Engineer: How does a small protein grip a surface that mixes acidic side chains with an exposed strand bearing aromatic and aliphatic ones? That is the problem posed by this site on the IrrE N-terminal-like domain-containing protein from Prokaryotic dsDNA virus sp.

The target sequence is: MKQLYHWEIQSIIDSYDLESIYFITDSSRLKGQYIAEDDAIILNPKQTKKEFTLSLLHEICHALDCKKLGVTKYLKKYNQASQIALHNGLDFYNDNKWEIRAEKFAHREYKLLKFNKKEK

The starting minibinder, 70 residues long, is: MKFSEKQIRKIIRFLRLIRKVYRKRNPRGGDGSTVFFVNERYFDEKSLKVIKKIVESLEEDGDIRIVFIR

In silico complex, binder last:
């Protein structure tokens, strides 16, 4: 199926209050990654349009959280959340509150994006 | 030549990202599916010139593509 064009990707990014974010596609990586130190989003383009959009929104959430807290504080809090999950016998990634937050954000924002397109 | 501190950080981040992306080359020699999108709106004129010179030197090696957008 057809993927998002670069201008559609940038339009989505522009709808959020992010200052300067680098965007990279890399077909050899996981679905998505946010690199806080470089303020960069990396996505695997070999996803369906829906999966890619959800991955983009997920990483945008991390970027917004990092902008709000600053890089050092964001990384410290993220690492603390991983340790809390491990301490409770849970998964350091899937049960990290920042990852759970990003996944909820992605699904919520995806629904809003679909509603806005139907309204024209 | 004087750059703002914010623009210097953007250039440094660009260089670090390029280095990270080069290290992640496809070991099987696939079609080079890494594309780096650079939004020109994030840079002042001087900084954009620096970025474009860096890109010119990189694209001859052929396994990363850099696309400027507005």
């Amino acid at each position: 199926m057809k993927q998002l064009y670069h201008w559609e990707i940038q339009s989505i990014i522009d709808s959020y209050d992010l200052e300067s974010i680098y965007f990279i596609t890399d077909s050899s990586r996981l679905k998505g990654q946010y690199i806080a130190e470089d303020d960069a989003i990396i996505l695997n383009p070999k996803q369906t349009k829906k999966e890619f959009t959800l991955s983009l929104l997920h990483e945008i959430c991390h970027a917004l959280d990092c902008k709000k807290l600053g890089v050092t504080k964001y990384l410290k809090k993220y690492n603390q959340a991983s340790q809390i999950a491990l301490h409770n016998g849970l998964d350091f990634y899937n049960d990290n509150k920042w990852e759970i937050r990003a996944e909820k954000f992605a699904h919520r924002e995806y629904k809003l994006l679909k509603f806005n397109k139907k309204e024209k | 030549m004087k750059f703002s501190e914010k623009q210097i950080r953007k250039i440094i981040r660009f260089l670090r990202l390029i280095r990270k992306v080069y290290r992640k080359r496809n070991p099987r020699g696939g079609d080079g599916s890494t594309v780096f999108f650079v939004n020109e709106r994030y840079f002042d004129e001087k900084s954009l010139k620096v970025i474009k010179k860096i890109v010119e030197s990189l694209e001859e090696d052929g396994d990363i593509r850099i696309v400027f957008i507005r």

Analyst: Every structure and binding effect here, however plausible, is a prediction rather than a measurement. In the starting model, the binder's first strand pairs with the target's backbone at Phe23 and Thr25. Its first helix lies across target Tyr22 and presents basic side chains to target Asp38.

Engineer: Is binding tighter or looser after p.Lys20Phe/p.Phe37His?

Analyst: Far looser, by prediction. In the parent sequence, binder Lys20 forms a salt bridge with target Asp38, while binder Phe37, in the paired strand, rests against target His6 and Phe23. The variant has no reliable bound structure. Removing the charge or making the ring more polar could each be responsible.

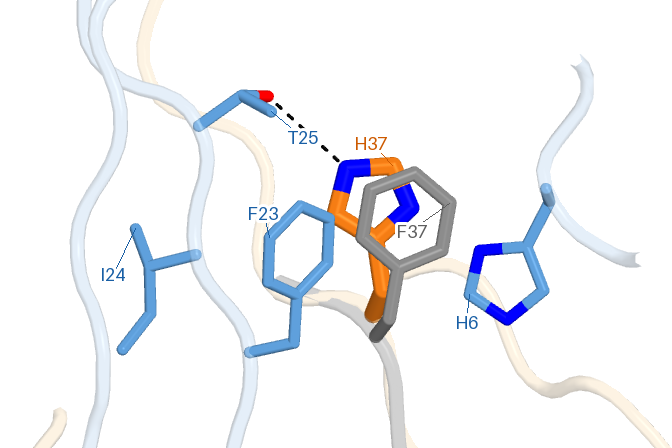
Binder p.Phe37His beside target His6, Phe23 and Thr25, with the old side chain gray, the new one orange and target residues blue. The close-ups each come from a single predicted structure, whose polar contacts are dashed; the text counts only contacts that most of the models share.

Engineer: Does the p.Phe36Tyr/p.Phe37Pro variant show enhanced affinity over the parent sequence?

Analyst: No, predicted affinity is greatly diminished, and no convincing complex forms. Binder Phe36 normally lies against target Tyr22 and Ile24, where tyrosine would add a hydroxyl. Proline at 37 removes both the ring and the backbone amide hydrogen, so it plausibly disrupts strand pairing with target Phe23.

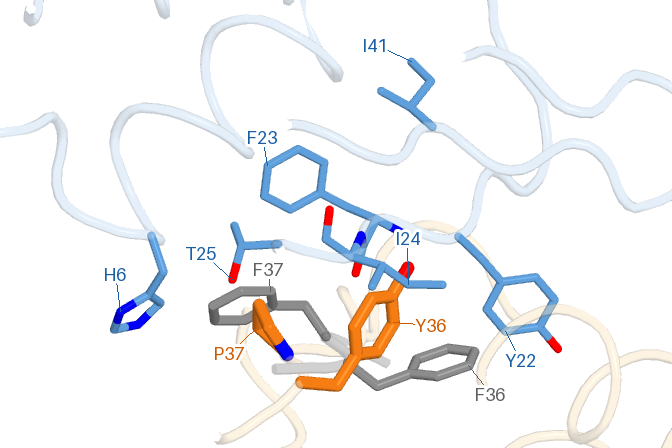
Binder p.Phe36Tyr/p.Phe37Pro laid onto the parent's pose, with target His6, Tyr22, Phe23 and Ile24.

Engineer: Would p.Phe14Met/p.Leu17Tyr make the binder better?

Analyst: Probably not; it looks far worse. Both first-helix residues originally touch target Tyr22, and Leu17 also reaches target Asp38 and Ala40. The variant cannot be placed with confidence. Tyrosine may be too bulky at 17, or methionine may substitute poorly for the flat ring at 14.

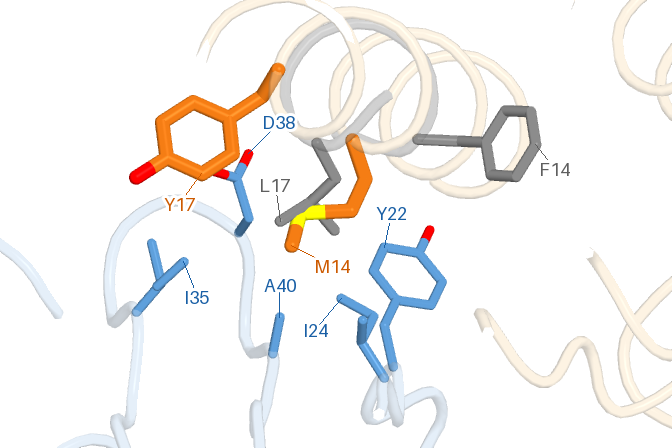
Binder p.Phe14Met/p.Leu17Tyr with target Tyr22, Ile24, Asp38 and Ala40.

Engineer: Is binding to the target preserved, improved, or reduced following p.Lys10Gln/p.Asn39Gln?

Analyst: Sharply reduced, in the prediction. Binder Lys10, on the helix, touches target Ser20 and has a backbone hydrogen bond to target Tyr22. Binder Asn39, on the strand, hydrogen-bonds to target Gln10. The mutations remove a charge and lengthen an amide, but without a dependable structure the cause stays unclear.

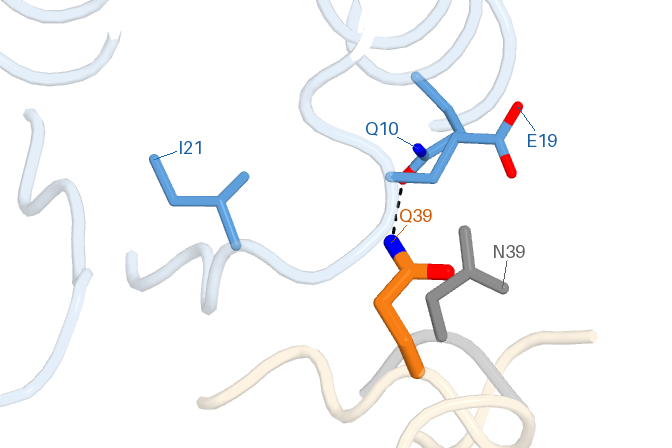
Binder p.Asn39Gln with target Gln10, Glu19 and Ile21.

Engineer: Tighter or looser binding after p.Val35Tyr/p.Arg41Asn?

Analyst: Looser, as modelled. Binder position 35 keeps its backbone pairing with target Thr25, but loop residue Arg41 gives up a salt bridge to target Asp14, and asparagine finds no lasting partner. That loss may explain the decline, although helix contacts also rearrange, with binder Lys10 releasing target Ser20 and Tyr22.

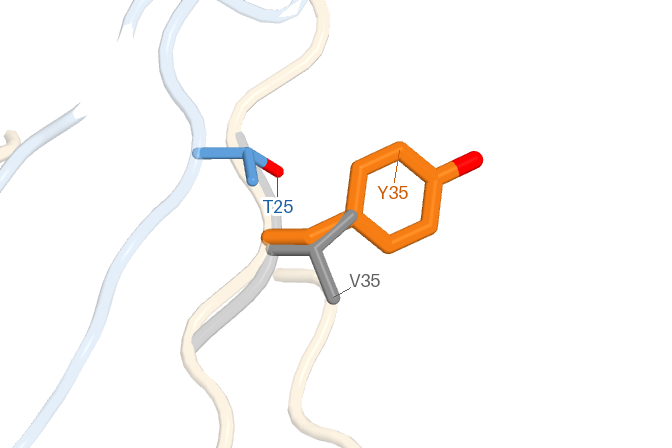
Binder p.Val35Tyr beside target Thr25.

Engineer: Does p.Lys24Tyr/p.Phe36Met enhance affinity over the parent sequence?

Analyst: No, computed affinity is diminished. Tyrosine at helix position 24 removes a positive charge close to target Arg29 and adds a backbone hydrogen bond with it, which sounds helpful. Binder Met36 still touches target Tyr22 and Ile24, but may cover them less well than a ring. Binder Lys10 and Arg13 also lose contacts.

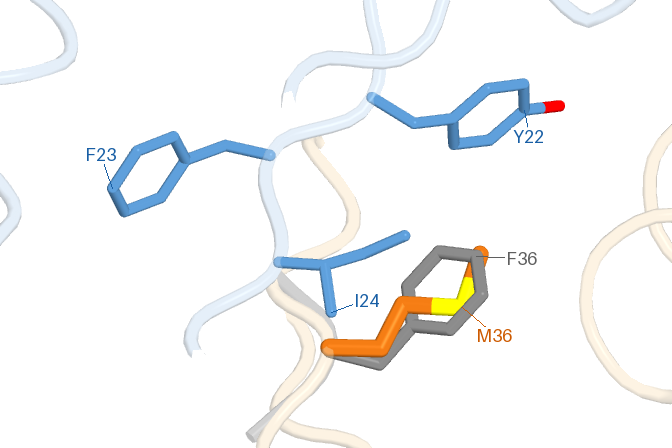
Binder p.Phe36Met with target Tyr22, Phe23 and Ile24.

Engineer: Would p.Leu17Ile/p.Val21Leu make the binder better?

Analyst: Probably, yes; it is predicted to be better, and both mutations enter the parent sequence. Binder Ile17 keeps leucine's contacts with target Tyr22 and Asp38 but loses Ala40. A helical turn away, Val21 only grazes target Ile24, and Leu21 has no persistent contact. These contacts don't explain the gain.

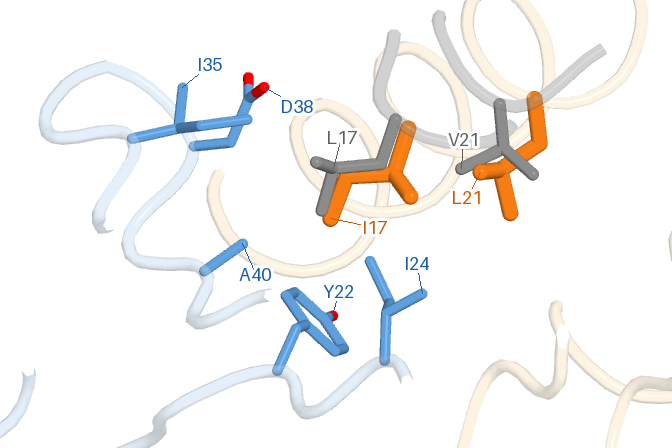
Binder p.Leu17Ile/p.Val21Leu with target Tyr22, Ile24, Asp38 and Ala40.

Engineer: Is binding preserved, improved, or reduced following p.Lys10Val/p.Arg13Met?

Analyst: Predicted binding is much reduced, with no trustworthy placement. In the current parent sequence, binder Arg13 leans on target Asp38 and forms a salt bridge with Asp39, which neutral methionine cannot do. Valine at 10 is short and less suited to a helix, so it may also unsettle the contacts with target Ser20 and Tyr22.

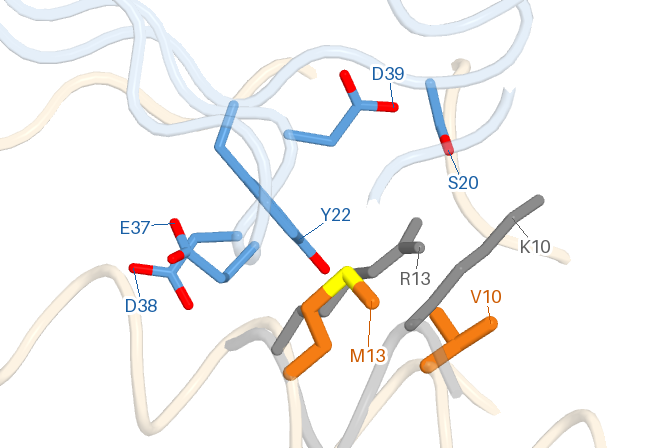
Binder p.Lys10Val/p.Arg13Met laid onto the parent's pose, with target Ser20, Tyr22, Asp38 and Asp39.

Engineer: Tighter or looser after p.Arg13Lys/p.Lys20Glu?

Analyst: Neither, really; predicted binding is about the same, so the parent sequence stays. Binder Lys13 reproduces arginine's contacts with target Asp38 and Asp39. Binder Glu20 loses the salt bridge to Asp38, while Ile17 gains contact with target Ile24. Tolerating a charge reversal suggests that the Lys20 bridge is dispensable, which casts more suspicion on p.Phe37His in the earlier pair.

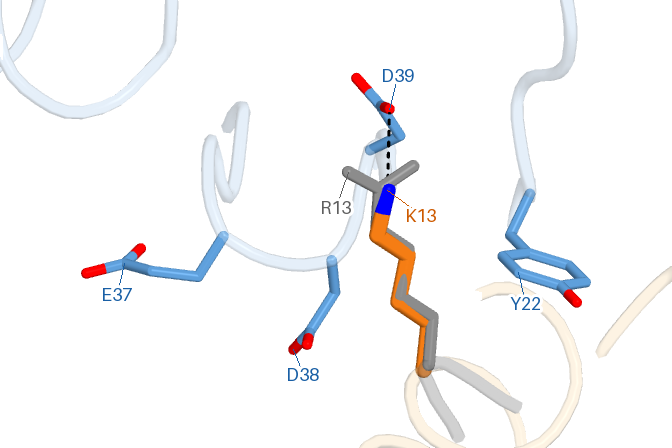
Binder p.Arg13Lys with target Tyr22, Glu37, Asp38 and Asp39.

Engineer: Does the p.Ile17Lys/p.Tyr42Leu variant show enhanced affinity?

Analyst: No, expected affinity is greatly diminished. Binder Lys17 gains a salt bridge with target Asp38, but the binder shifts, and its Arg13 and Arg16 lose their hold on that residue. In the loop, Leu42 touches target Glu19 and Ser20 but lacks tyrosine's hydrogen bond to Gln10. The new bridge may simply displace existing interactions.

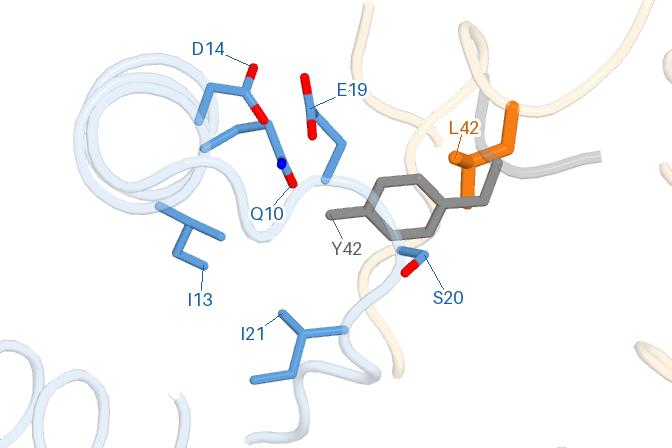
Binder p.Tyr42Leu with target Gln10, Glu19, Ser20 and Ile21.

Engineer: Would p.Val35Phe/p.Asn39Tyr make a better binder?

Analyst: Probably not; it looks much worse. Binder Phe35 retains the backbone pairing with target Thr25. Tyr39 trades asparagine's hydrogen bond to target Gln10 for one to His6, and sits against Gln10 and Phe23. Binder Tyr42 also loses its bond to Gln10, so the added packing may not repay the lost polar interactions.

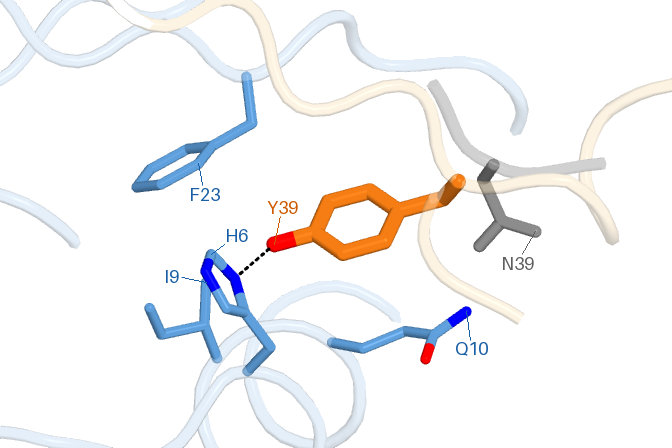
Binder p.Asn39Tyr with target His6, Ile9, Gln10 and Phe23.

Engineer: Is binding preserved, improved, or reduced following p.Lys10Met/p.Val35Thr?

Analyst: Improved, by prediction, and this variant becomes the parent sequence. Binder Met10 keeps lysine's contacts and adds packing against target Tyr22, plausibly because a long nonpolar chain suits that ring. Thr35 preserves the backbone bond with target Thr25 and, like valine, has a branched shape that favors strands. Either mutation, or both, could supply the benefit.

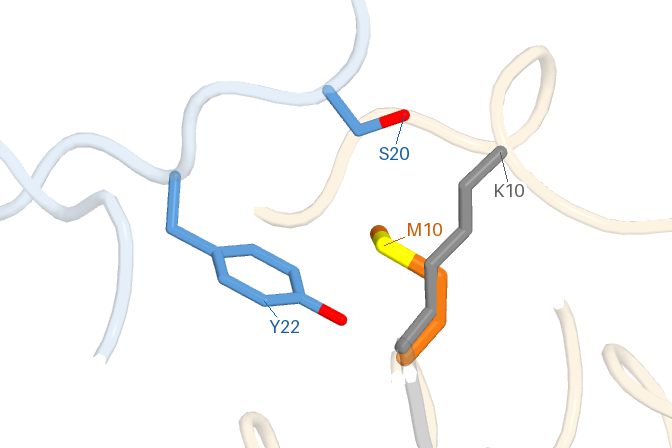
Binder p.Lys10Met with target Ser20 and Tyr22.

Engineer: Tighter or looser binding after p.Arg13Ile/p.Phe37Asp?

Analyst: Far looser is the prediction, and no credible bound arrangement emerges. Binder Arg13 lies against target Asp38 in the parent sequence, and Phe37 covers target His6, Phe23 and Thr25. Aspartate would bring charge to that largely aromatic patch, while isoleucine removes a positive charge beside an acid. Both could be costly.

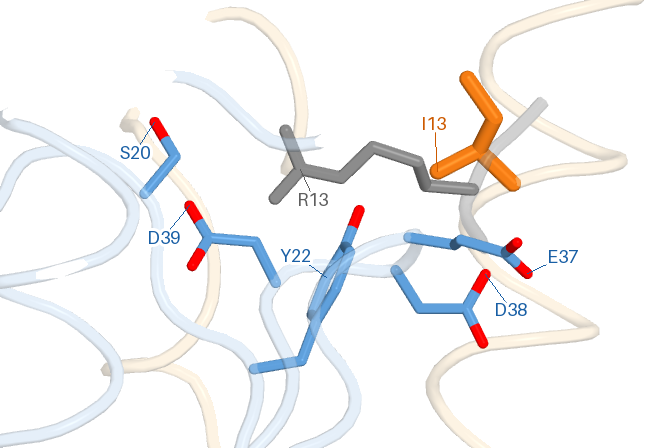
Binder p.Arg13Ile laid onto the parent's pose, with target Tyr22, Glu37, Asp38 and Asp39.

Engineer: Does p.Phe37Leu/p.Tyr42Phe show enhanced affinity over the parent sequence?

Analyst: No, modelled affinity is diminished. Binder Leu37 keeps the strand pairing and touches target His6 and Phe23, but misses Thr25, and binder Ile69 loses His6. Without the hydroxyl, Phe42 forfeits hydrogen bonds to target Gln10 and the Ile21 backbone, retaining only contact with Ser20. Either conservative change could account for the drop.

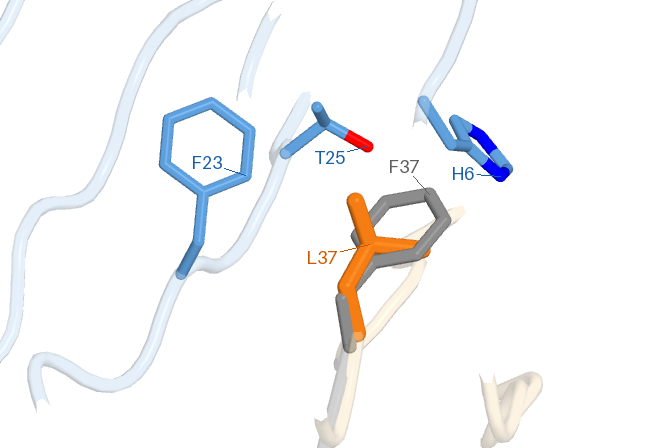
Binder p.Phe37Leu with target His6, Phe23 and Thr25.

Engineer: Would p.Tyr42Lys/p.Ile51Met make the binder better?

Analyst: Probably not; it looks unchanged, and neither mutation is kept. Binder Lys42 exchanges tyrosine's contacts for packing against target Glu19 and a hydrogen bond to its backbone. In the second helix, Met51 brushes target Tyr22, where isoleucine has no stable contact. Binder Asn39 also loses its bond to target Gln10, so the bonds to Gln10 seem replaceable, and their loss alone is unlikely to explain the earlier declines.

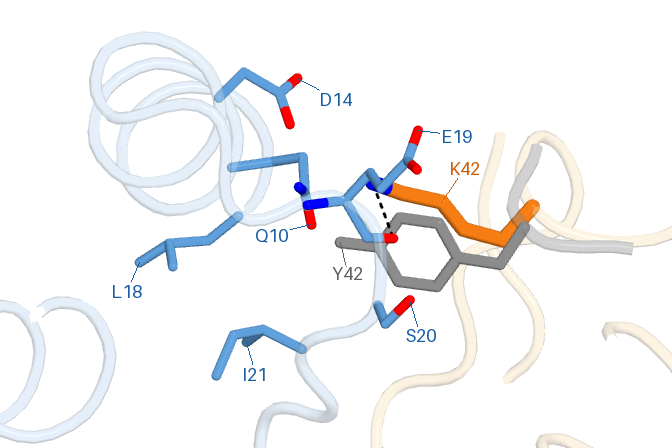
Binder p.Tyr42Lys with target Gln10, Glu19, Ser20 and Ile21.

Engineer: Is binding preserved, improved, or reduced following p.Phe36Arg/p.Tyr42His?

Analyst: Heavily reduced, as computed, with no well-defined complex. Arginine puts a charge where binder Phe36 meets target Tyr22 and Ile24, and histidine may fall short of Tyr42's hydrogen-bond partners. Since position 42 can accept lysine, I suspect position 36 more, though this pair cannot prove it.

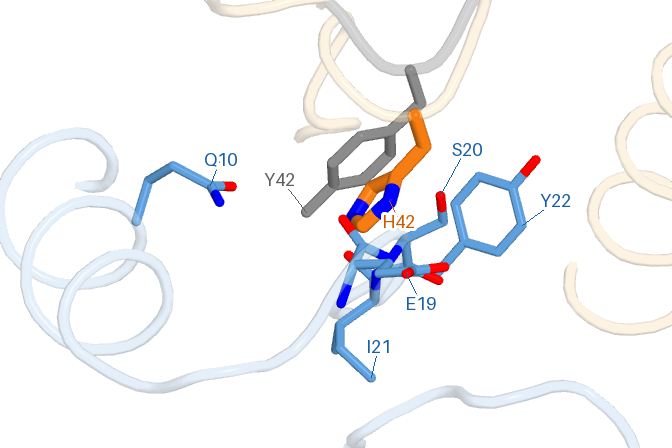
Binder p.Tyr42His laid onto the parent's pose, with target Gln10, Ser20, Ile21 and Tyr22.

Engineer: Which design is best overall?

Analyst: The one carrying p.Lys10Met/p.Leu17Ile/p.Val21Leu/p.Val35Thr. It is predicted to be far better than the start, with a confidently modelled interface.

Its sequence is: MKFSEKQIRMIIRFLRIIRKLYRKRNPRGGDGSTTFFVNERYFDEKSLKVIKKIVESLEEDGDIRIVFIR

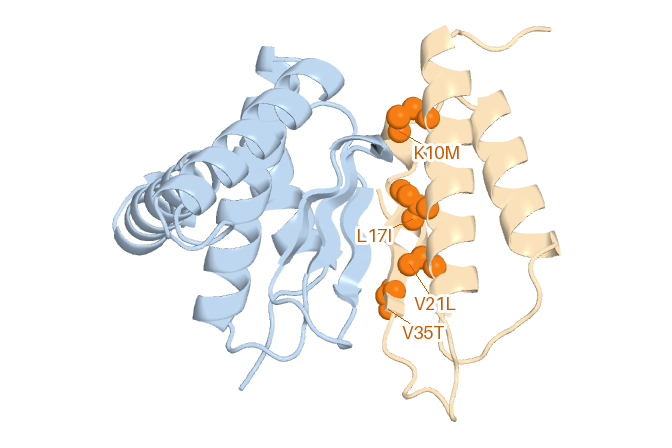
The whole final complex, with the target pale blue, the binder pale orange and side chains that differ from the start as orange spheres.

Engineer: What does this target want from a binder?

Analyst: The predictions favor a binder strand paired with target Phe23 and Thr25, with phenylalanine at binder position 36 covering target Tyr22 and Ile24, and another at 37 covering His6, Phe23 and Thr25. They favor a small branched residue at 35 and asparagine at 39. In the following loop, binder Arg41 meets target Asp14, and position 42 appears to suit a long hydrogen-bond donor, tyrosine or lysine.

On the binder's helix, they favor nonpolar Met10 and Ile17 against target Tyr22, accompanied by Leu21, and positive side chains at 13 and 16 beside target Asp38, although position 16 is never varied. The charge at binder position 20 seems optional.

Because the mutations come in pairs, each preference is an inference. With that caution, the predictions argue against charge or proline in place of the strand's phenylalanines, large rings at 17, 35 or 39, lysine at 17, and neutral residues at 13.